# Shaping a minibinder against a lipoprotein

The target was a lipoprotein, or possibly one domain of it. Its binding site was largely helical, mixing polar side chains with aliphatic and aromatic ones, and its partner was a 91-residue minibinder. Nothing was measured in an assay: every structure and effect on binding was a model's prediction.

Target sequence: MKKWIVMGCIVLLAACAASESQLVQEGNWYQIGYQDAVTGHTQRSYKSLMELGSAKLGDYEQGYQKGLEQYCNPDVAYQIGLSGQYYEGICEGTEQAQRFRMEWQRGWNEYNQ

Starting binder: SLLERLKILLEAVEKSEESENANVYRNALRIMMDEIIKAGKEGDPEVSDELVEVAKAGIKILKAVDAEGDDKKLRKALIQVLKALIKVLEQ

Computed backbone of the complex, before any changes:
């Protein structure tokens, strides 16, 4: 019983780190940017990216913009809020920002009920 | 409830015949599976050991499918994982 609980915690942390490390080794900065956006996170700083490796900043930015197009879709915003993800504001400045916020808030309110 | 949220997500994925939203839905499901694992670790009586194991397996399956880069396969895997989680919760 007790040994299983400890194993679970360690496995979760390792799984997250391995994914990004593999993309850095492959030099796939487009995918790193894409994943940041579709998971709802703000763009990383130039300094932060260069600390990971020999970052191709243009590729990162293109991937991030592609992910933003998918994330900032009001049709999925309700599901994002309902899942319990806090909105970091990455859709502000897009044409869909207002609808995204409203739908996200609706899901978030239901999550917190 | 967790069960209702999973059912709503499953319905949304099934209605989305196109695979365009698959990566965002995967992220939403991942958040819920992380919640399940955390709640199980904290001793939540509504979260069984079986539910936690299905969530862990789901994370591994979705990561493997995501590495293939096939959004149609990702959508199918999301549906399978969601249905497995719901089935355990309805037992």
């Amino acid at each position: 019983m007790k040994k299983w609980i400890v194993m679970g915690c360690i496995v979760l942390l390792a799984a997250c780190a391995a994914s990004e490390s593999q993309l850095v080794q492959e030099g796939n900065w487009y995918q790193i940017g894409y994943q940041d956006a579709v998971t709802g996170h703000t763009q990383r700083s130039y300094k932060s990216l260069m600390e990971l490796g020999s970052a191709k900043l243009g590729d990162y930015e293109q991937g991030y913009q592609k992910g933003l197009e998918q994330y900032c879709n009001p049709d999925v915003a309700y599901q994002i809020g309902l899942s319990g993800q806090y909105y970091e504001g990455i859709c502000e400045g897009t044409e869909q920002a207002q609808r995204f916020r409203m739908e996200w808030q609706r899901g978030w309110n239901e999550y917190n009920q | 409830s967790l069960l209702e949220r999973l059912k709503i997500l499953l319905e949304a994925v099934e209605k989305s015949e196109e695979s365009e939203n698959a990566n965002v839905y995967r992220n939403a499901l991942r958040i819920m599976m992380d919640e399940i694992i955390k709640a199980g670790k904290e001793g939540d009586p509504e979260v069984s050991d079986e539910l936690v194991e299905v969530a862990k397996a789901g994370i591994k399956i979705l990561k493997a499918v995501d590495a293939e880069g096939d959004d149609k396969k990702l959508r199918k895997a999301l549906i399978q994982v969601l249905k497995a989680l719901i089935k355990v919760l309805e037992q």

Initially, binder helix 1 lay against target Gln79, Leu82 and Tyr111, while helix 2 reached from target Tyr34 to Gln85. Each round made replacements in the best binder so far, called the reference.

## Helix 2 and its neighbours

Round 1 put aspartate in place of Asn27 and leucine in place of Glu35. In short, predicted binding was far worse. Asn27 had rested on target Thr39, and Glu35 had grazed target Ser83 and Tyr111. The variant could not be placed reliably, so neither replacement could be singled out.

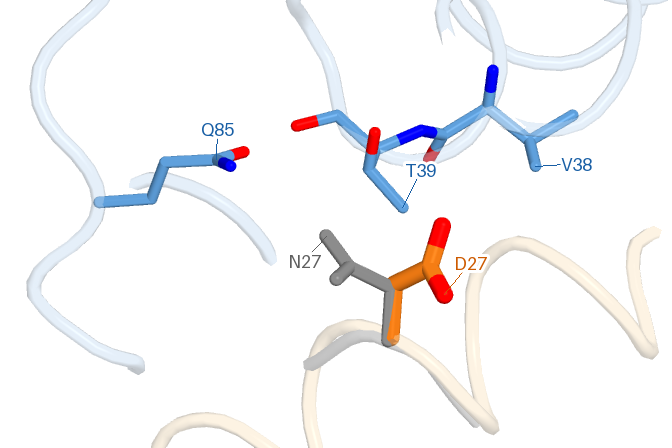
Aspartate (orange) in place of Asn27 (gray), overlaid on the earlier pose, with target Val38, Thr39 and Gln85 (blue). Throughout, dashed lines are the polar contacts of just the one model drawn; the discussion ignores those that don't recur across predictions.

After round 2 put valine in place of Arg5 and threonine in place of Met32, predicted affinity was far lower. Arg5 had leaned on target Leu82 and Tyr111, and Met32 on target Ser83. No dependable pose emerged; perhaps the short, branched side chains lacked the necessary reach.

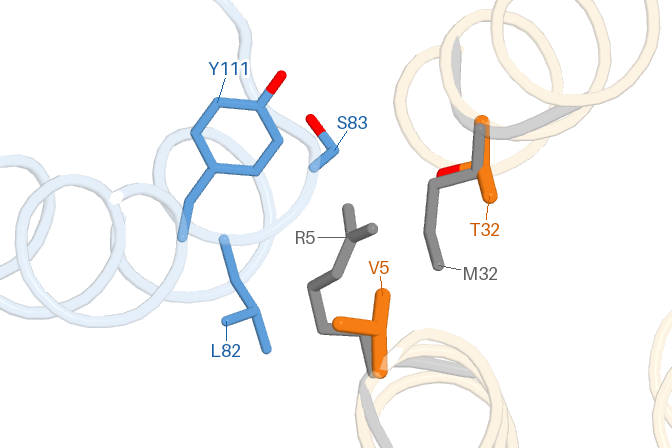
Valine in place of Arg5 and threonine in place of Met32, overlaid on the earlier pose, with target Leu82, Ser83 and Tyr111.

With glutamine in place of both Glu35 and Asp66 in round 3, computed affinity rose greatly. Binder Gln35 hydrogen-bonded to the backbone of target Ser83 and nestled against target Tyr111, while binder Gln66 only skimmed the surface. An amide can donate a hydrogen bond where a carboxylate cannot, which may explain the gain, although neither replacement was tested alone. Both entered the reference.

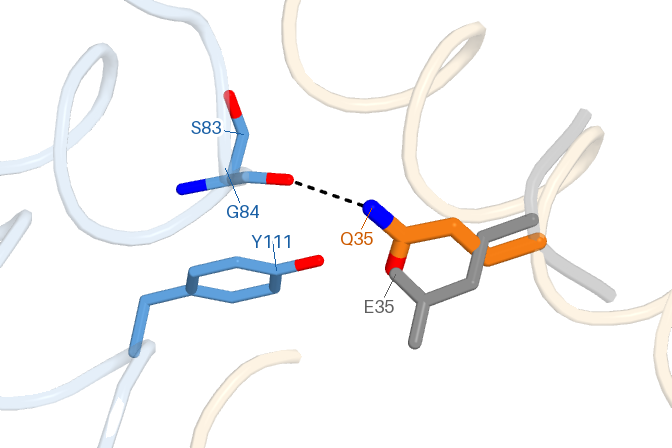
Glutamine in place of Glu35, with target Ser83, Gly84 and Tyr111.

## Around the loop leading into helix 2

According to the model, tyrosine in place of Leu9 and serine in place of Glu20, in round 4, likely diminished binding. Position 9 still met target Gln79, and position 20 kept its backbone hydrogen bond to target Gln70. Binder Val24 lost touch with target Val76, but the cause of the decline was unclear.

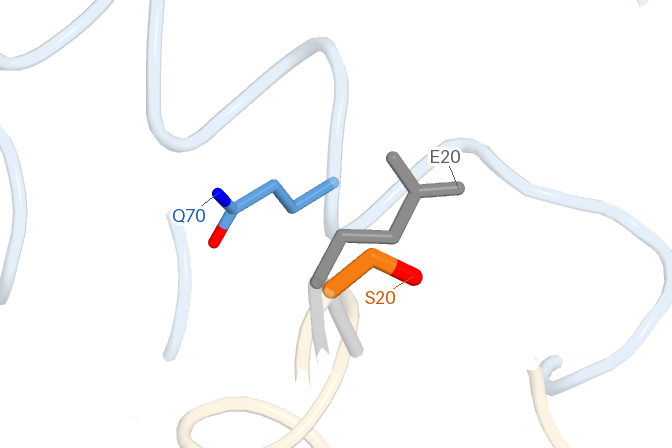
Serine in place of Glu20, with target Gln70.

Round 5 entered valine in place of Arg26 and methionine in place of Gln66; relative to the reference, predicted binding deteriorated sharply. Met66 settled against target Gln35, but Val26 could not supply arginine's hydrogen bond to that residue. The binder also shifted, losing the bond from Glu20 to target Gln70, so the damage may have spread beyond the replaced positions.

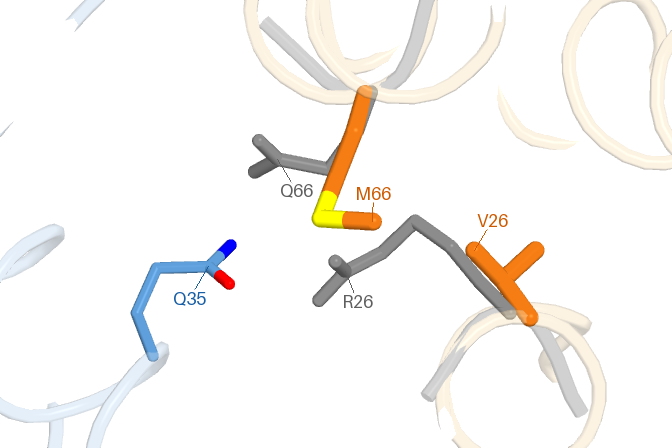
Valine in place of Arg26 and methionine in place of Gln66, with target Gln35 and the old binder overlaid on the new pose.

Round 6 put leucine in place of Asn23 and lysine in place of Ala28. Summed up, the prediction was far worse. Asn23 had hydrogen-bonded to target Tyr34 and touched target Val38, while Ala28 had brushed target Gln79 and Ser83. The variant had no trustworthy pose. Losing a polar bond, crowding a small space, or both could have been responsible.

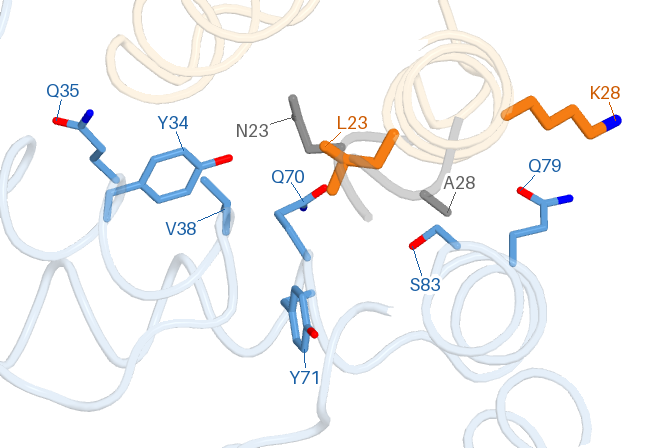
Leucine in place of Asn23 and lysine in place of Ala28, with target Tyr34, Val38, Gln79 and Ser83.

After round 7 put tyrosine in place of Asn21, predicted affinity was higher. Asparagine had touched only target Val76. Tyrosine kept that contact, spread onto target Gln70 and Asn73, and hydrogen-bonded to the latter. A broad ring with a polar tip apparently suited this mixed patch, and Tyr21 joined the reference.

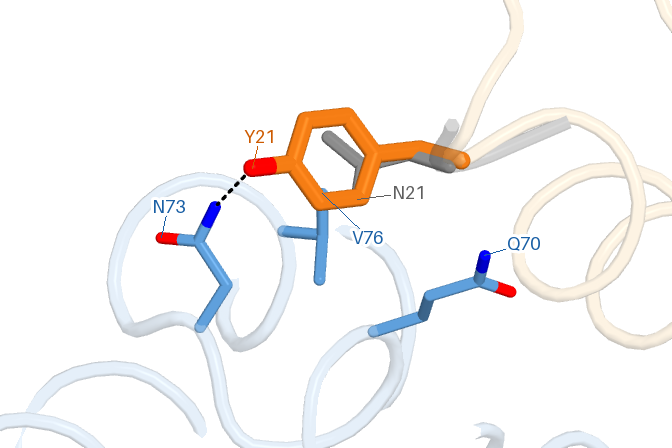
Tyrosine in place of Asn21, with target Gln70, Asn73 and Val76.

## Across helices 1 and 2

With valine in place of Arg5 and tyrosine in place of Asn23 in round 8, modelled affinity fell steeply. In the reference, Arg5 hydrogen-bonded to the backbone of target Leu82, and Asn23 to target Tyr34. Valine's side chain offered no donor and tyrosine may have been too bulky, though the variant's placement was too uncertain to confirm either explanation.

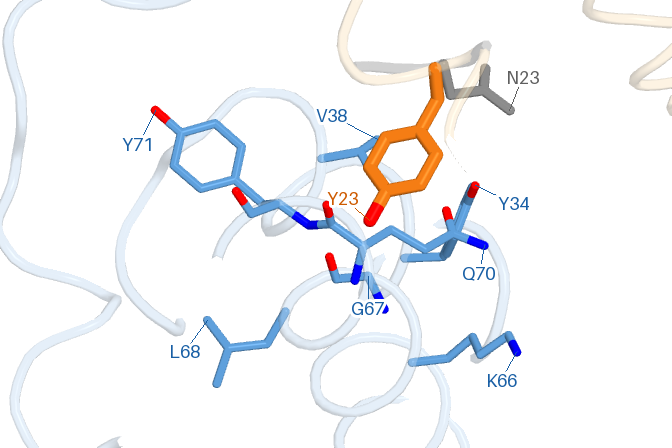
Tyrosine in place of Asn23, overlaid on the earlier pose, with target Tyr34, Val38, Gln70 and Tyr71.

By the model's account, arginine in place of Glu4 and aspartate in place of Ser16, in round 9, likely enhanced binding. Neither original residue had held a steady contact, nor did Asp16, but Arg4 formed a salt bridge with target Glu110. Binder Ile8 also reached target Tyr78, while Arg26 lost its bond to target Gln35. The charge reversal was the likelier contributor, though untested alone, and both replacements were carried forward.

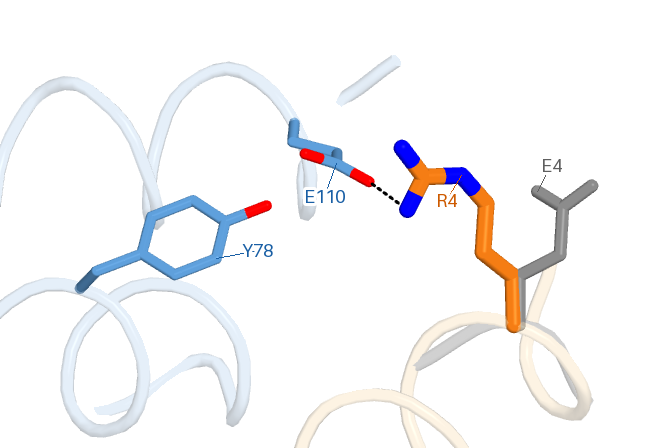
Arginine in place of Glu4, with target Tyr78 and Glu110 and the old binder overlaid on the new pose.

Round 10 entered methionine in place of Ala28; against the reference, computed binding deteriorated. Methionine pressed on target Gln79, Ile80 and Ser83, but binder Leu9 and Tyr25 lost target Gln79, and Arg5 lost its hydrogen bond to target Leu82. The larger side chain seemed to gain contacts at its neighbours' expense.

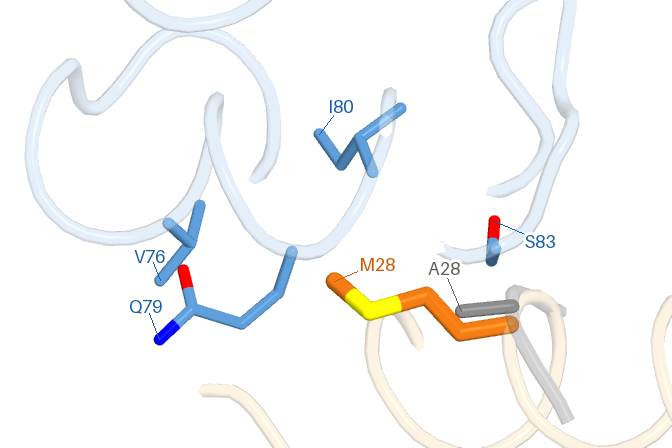
Methionine in place of Ala28, with target Val76, Gln79, Ile80 and Ser83.

Round 11 put glutamate in place of Arg5 and methionine in place of Leu9. In a word, the prediction was worse. Met9 preserved the contact with target Gln79. Glu5 still touched target Leu82 but lost the bond to its backbone and the contact with target Tyr111, plausibly because glutamate lacks arginine's length and donor groups.

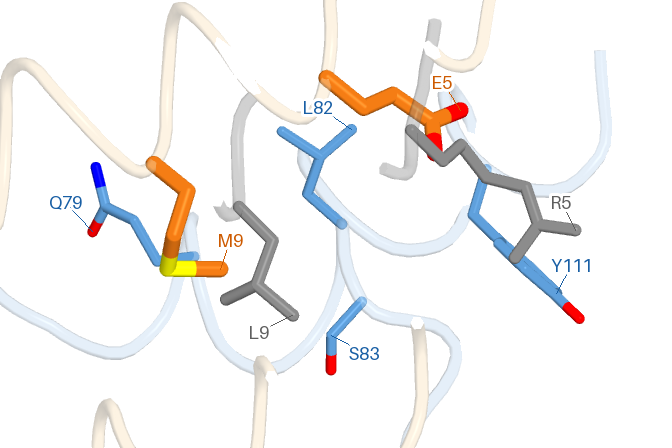
Glutamate in place of Arg5 and methionine in place of Leu9, with target Gln79, Leu82 and Tyr111.

After round 12 put valine in place of Arg5 and glutamate in place of Asn23, expected affinity was lower. Val5 retained only its packing against target Leu82. Glu23 stayed against target Tyr34 and Val38, but the hydrogen bond moved to target Gln35. The losses at position 5 echoed the previous round, suggesting a shared cause.

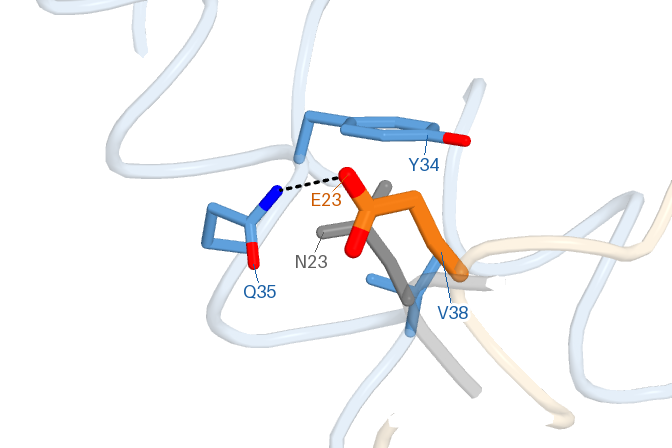
Glutamate in place of Asn23, with target Tyr34, Gln35 and Val38.

## The loop region and the outer helices

With histidine in place of Tyr21 and threonine in place of Val24 in round 13, predicted affinity fell sharply. His21 touched only target Val76. Val24 had sat among target Val38, Gln70, Tyr71 and Ile80, whereas threonine met target Val76 and Ile80. Nearby hydrogen bonds from binder Glu20 and Asn23 also disappeared. A smaller ring and a hydroxyl in a largely nonpolar niche may together have loosened this region.

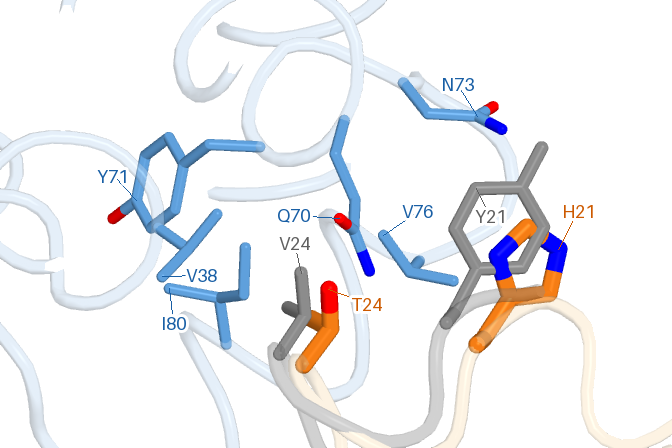
Histidine in place of Tyr21 and threonine in place of Val24, with target Val38, Gln70, Tyr71, Asn73, Val76 and Ile80.

From what the model said, asparagine in place of Glu20 and phenylalanine in place of Glu68, in round 14, likely had little effect on binding. The bond from position 20 to target Gln70 survived, presumably because it used the backbone, and position 68 stayed disengaged. Neither replacement was kept.

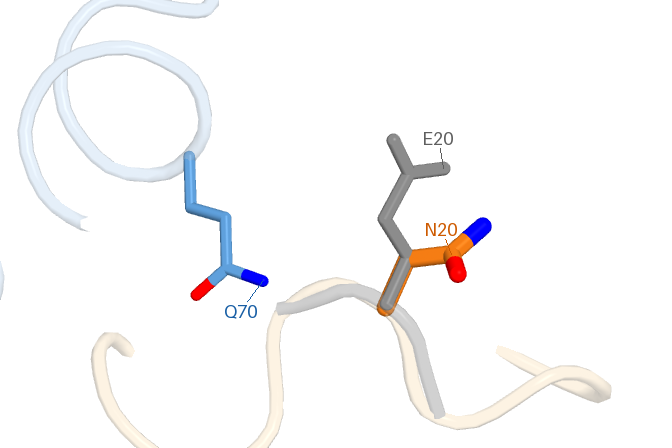
Asparagine in place of Glu20, with target Gln70.

Round 15 entered lysine in place of Arg4 and glutamine in place of Asn23; predicted binding persisted essentially unchanged. Lysine preserved the salt bridge with target Glu110. Gln23 remained against target Tyr34 and Val38, with its hydrogen bond redirected to target Gln35. Conserving the charge and the amide apparently sufficed, but the reference stood.

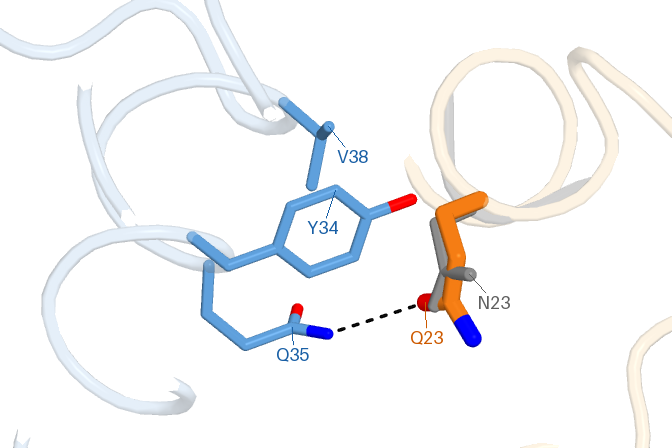
Glutamine in place of Asn23, with target Tyr34, Gln35 and Val38.

Round 16 put lysine in place of both Glu20 and Gln80. In a word, the prediction was neutral. Position 20 gave up its backbone bond and only grazed target Gln70, suggesting that this bond was dispensable. Binder position 80 had no lasting contact before or after, and the reference was retained.

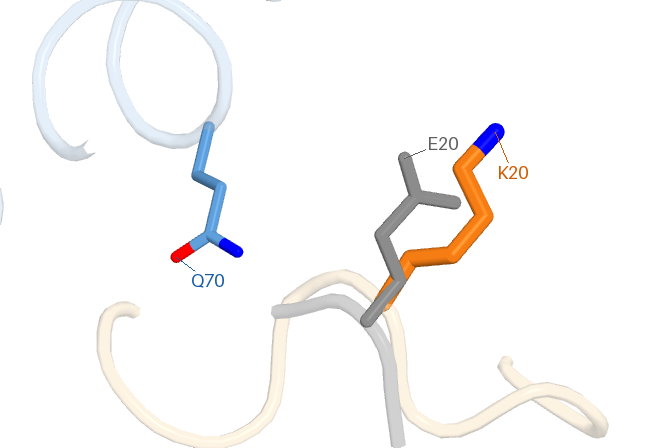
Lysine in place of Glu20, with target Gln70.

After round 17 put tyrosine in place of Ile61, computed affinity was about the same. Isoleucine had only brushed target Leu13, and tyrosine made no stable contact, so there was probably little to lose. The replacement was not kept.

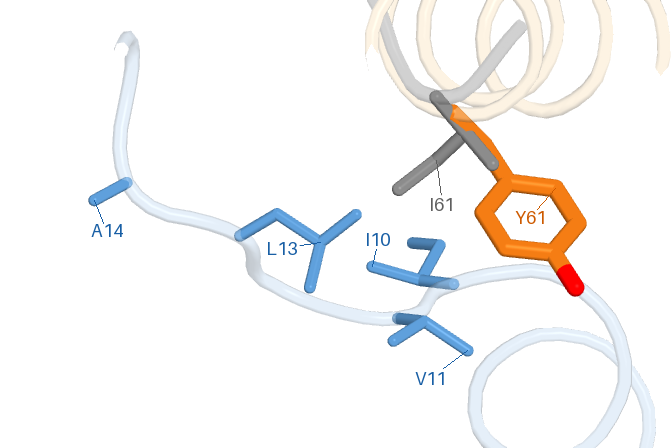
Tyrosine in place of Ile61, with target Ile10, Val11, Leu13 and Ala14.

## The whole interface

The best design came from round 9 and was predicted to bind far better than the start. Its replacements were Arg4, Asp16, Tyr21, Gln35 and Gln66.

Final binder: SLLRRLKILLEAVEKDEESEYANVYRNALRIMMDQIIKAGKEGDPEVSDELVEVAKAGIKILKAVQAEGDDKKLRKALIQVLKALIKVLEQ

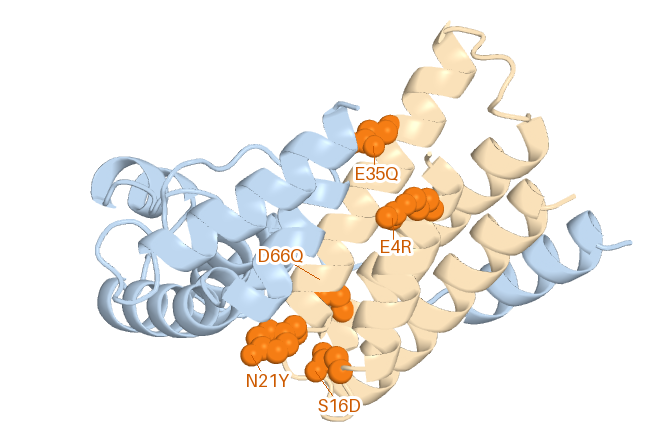
The final complex, with the target pale blue, the binder pale orange and side chains differing from the start as orange spheres.

On helix 1, the predictions favored a positive charge at position 4, facing target Glu110, and arginine at 5, against target Leu82 and Tyr111. In the loop they favored tyrosine at 21, spanning target Gln70, Asn73 and Val76. On helix 2 they favored an amide at 23, nonpolar valine at 24, a small residue at 28 and glutamine at 35 to bond with the backbone of target Ser83. Binder Leu9, Arg26, Asn27 and Met32 were safest left alone, whereas positions 20, 61, 68 and 80 appeared tolerant.

The choices to avoid were short or acidic side chains at 5, bulky hydrophobic ones at 23, polarity at 24 and added bulk at 28. Among these preferences, only tyrosine over asparagine at 21 and alanine over methionine at 28 were isolated by single replacements; the rest were inferred from pairs.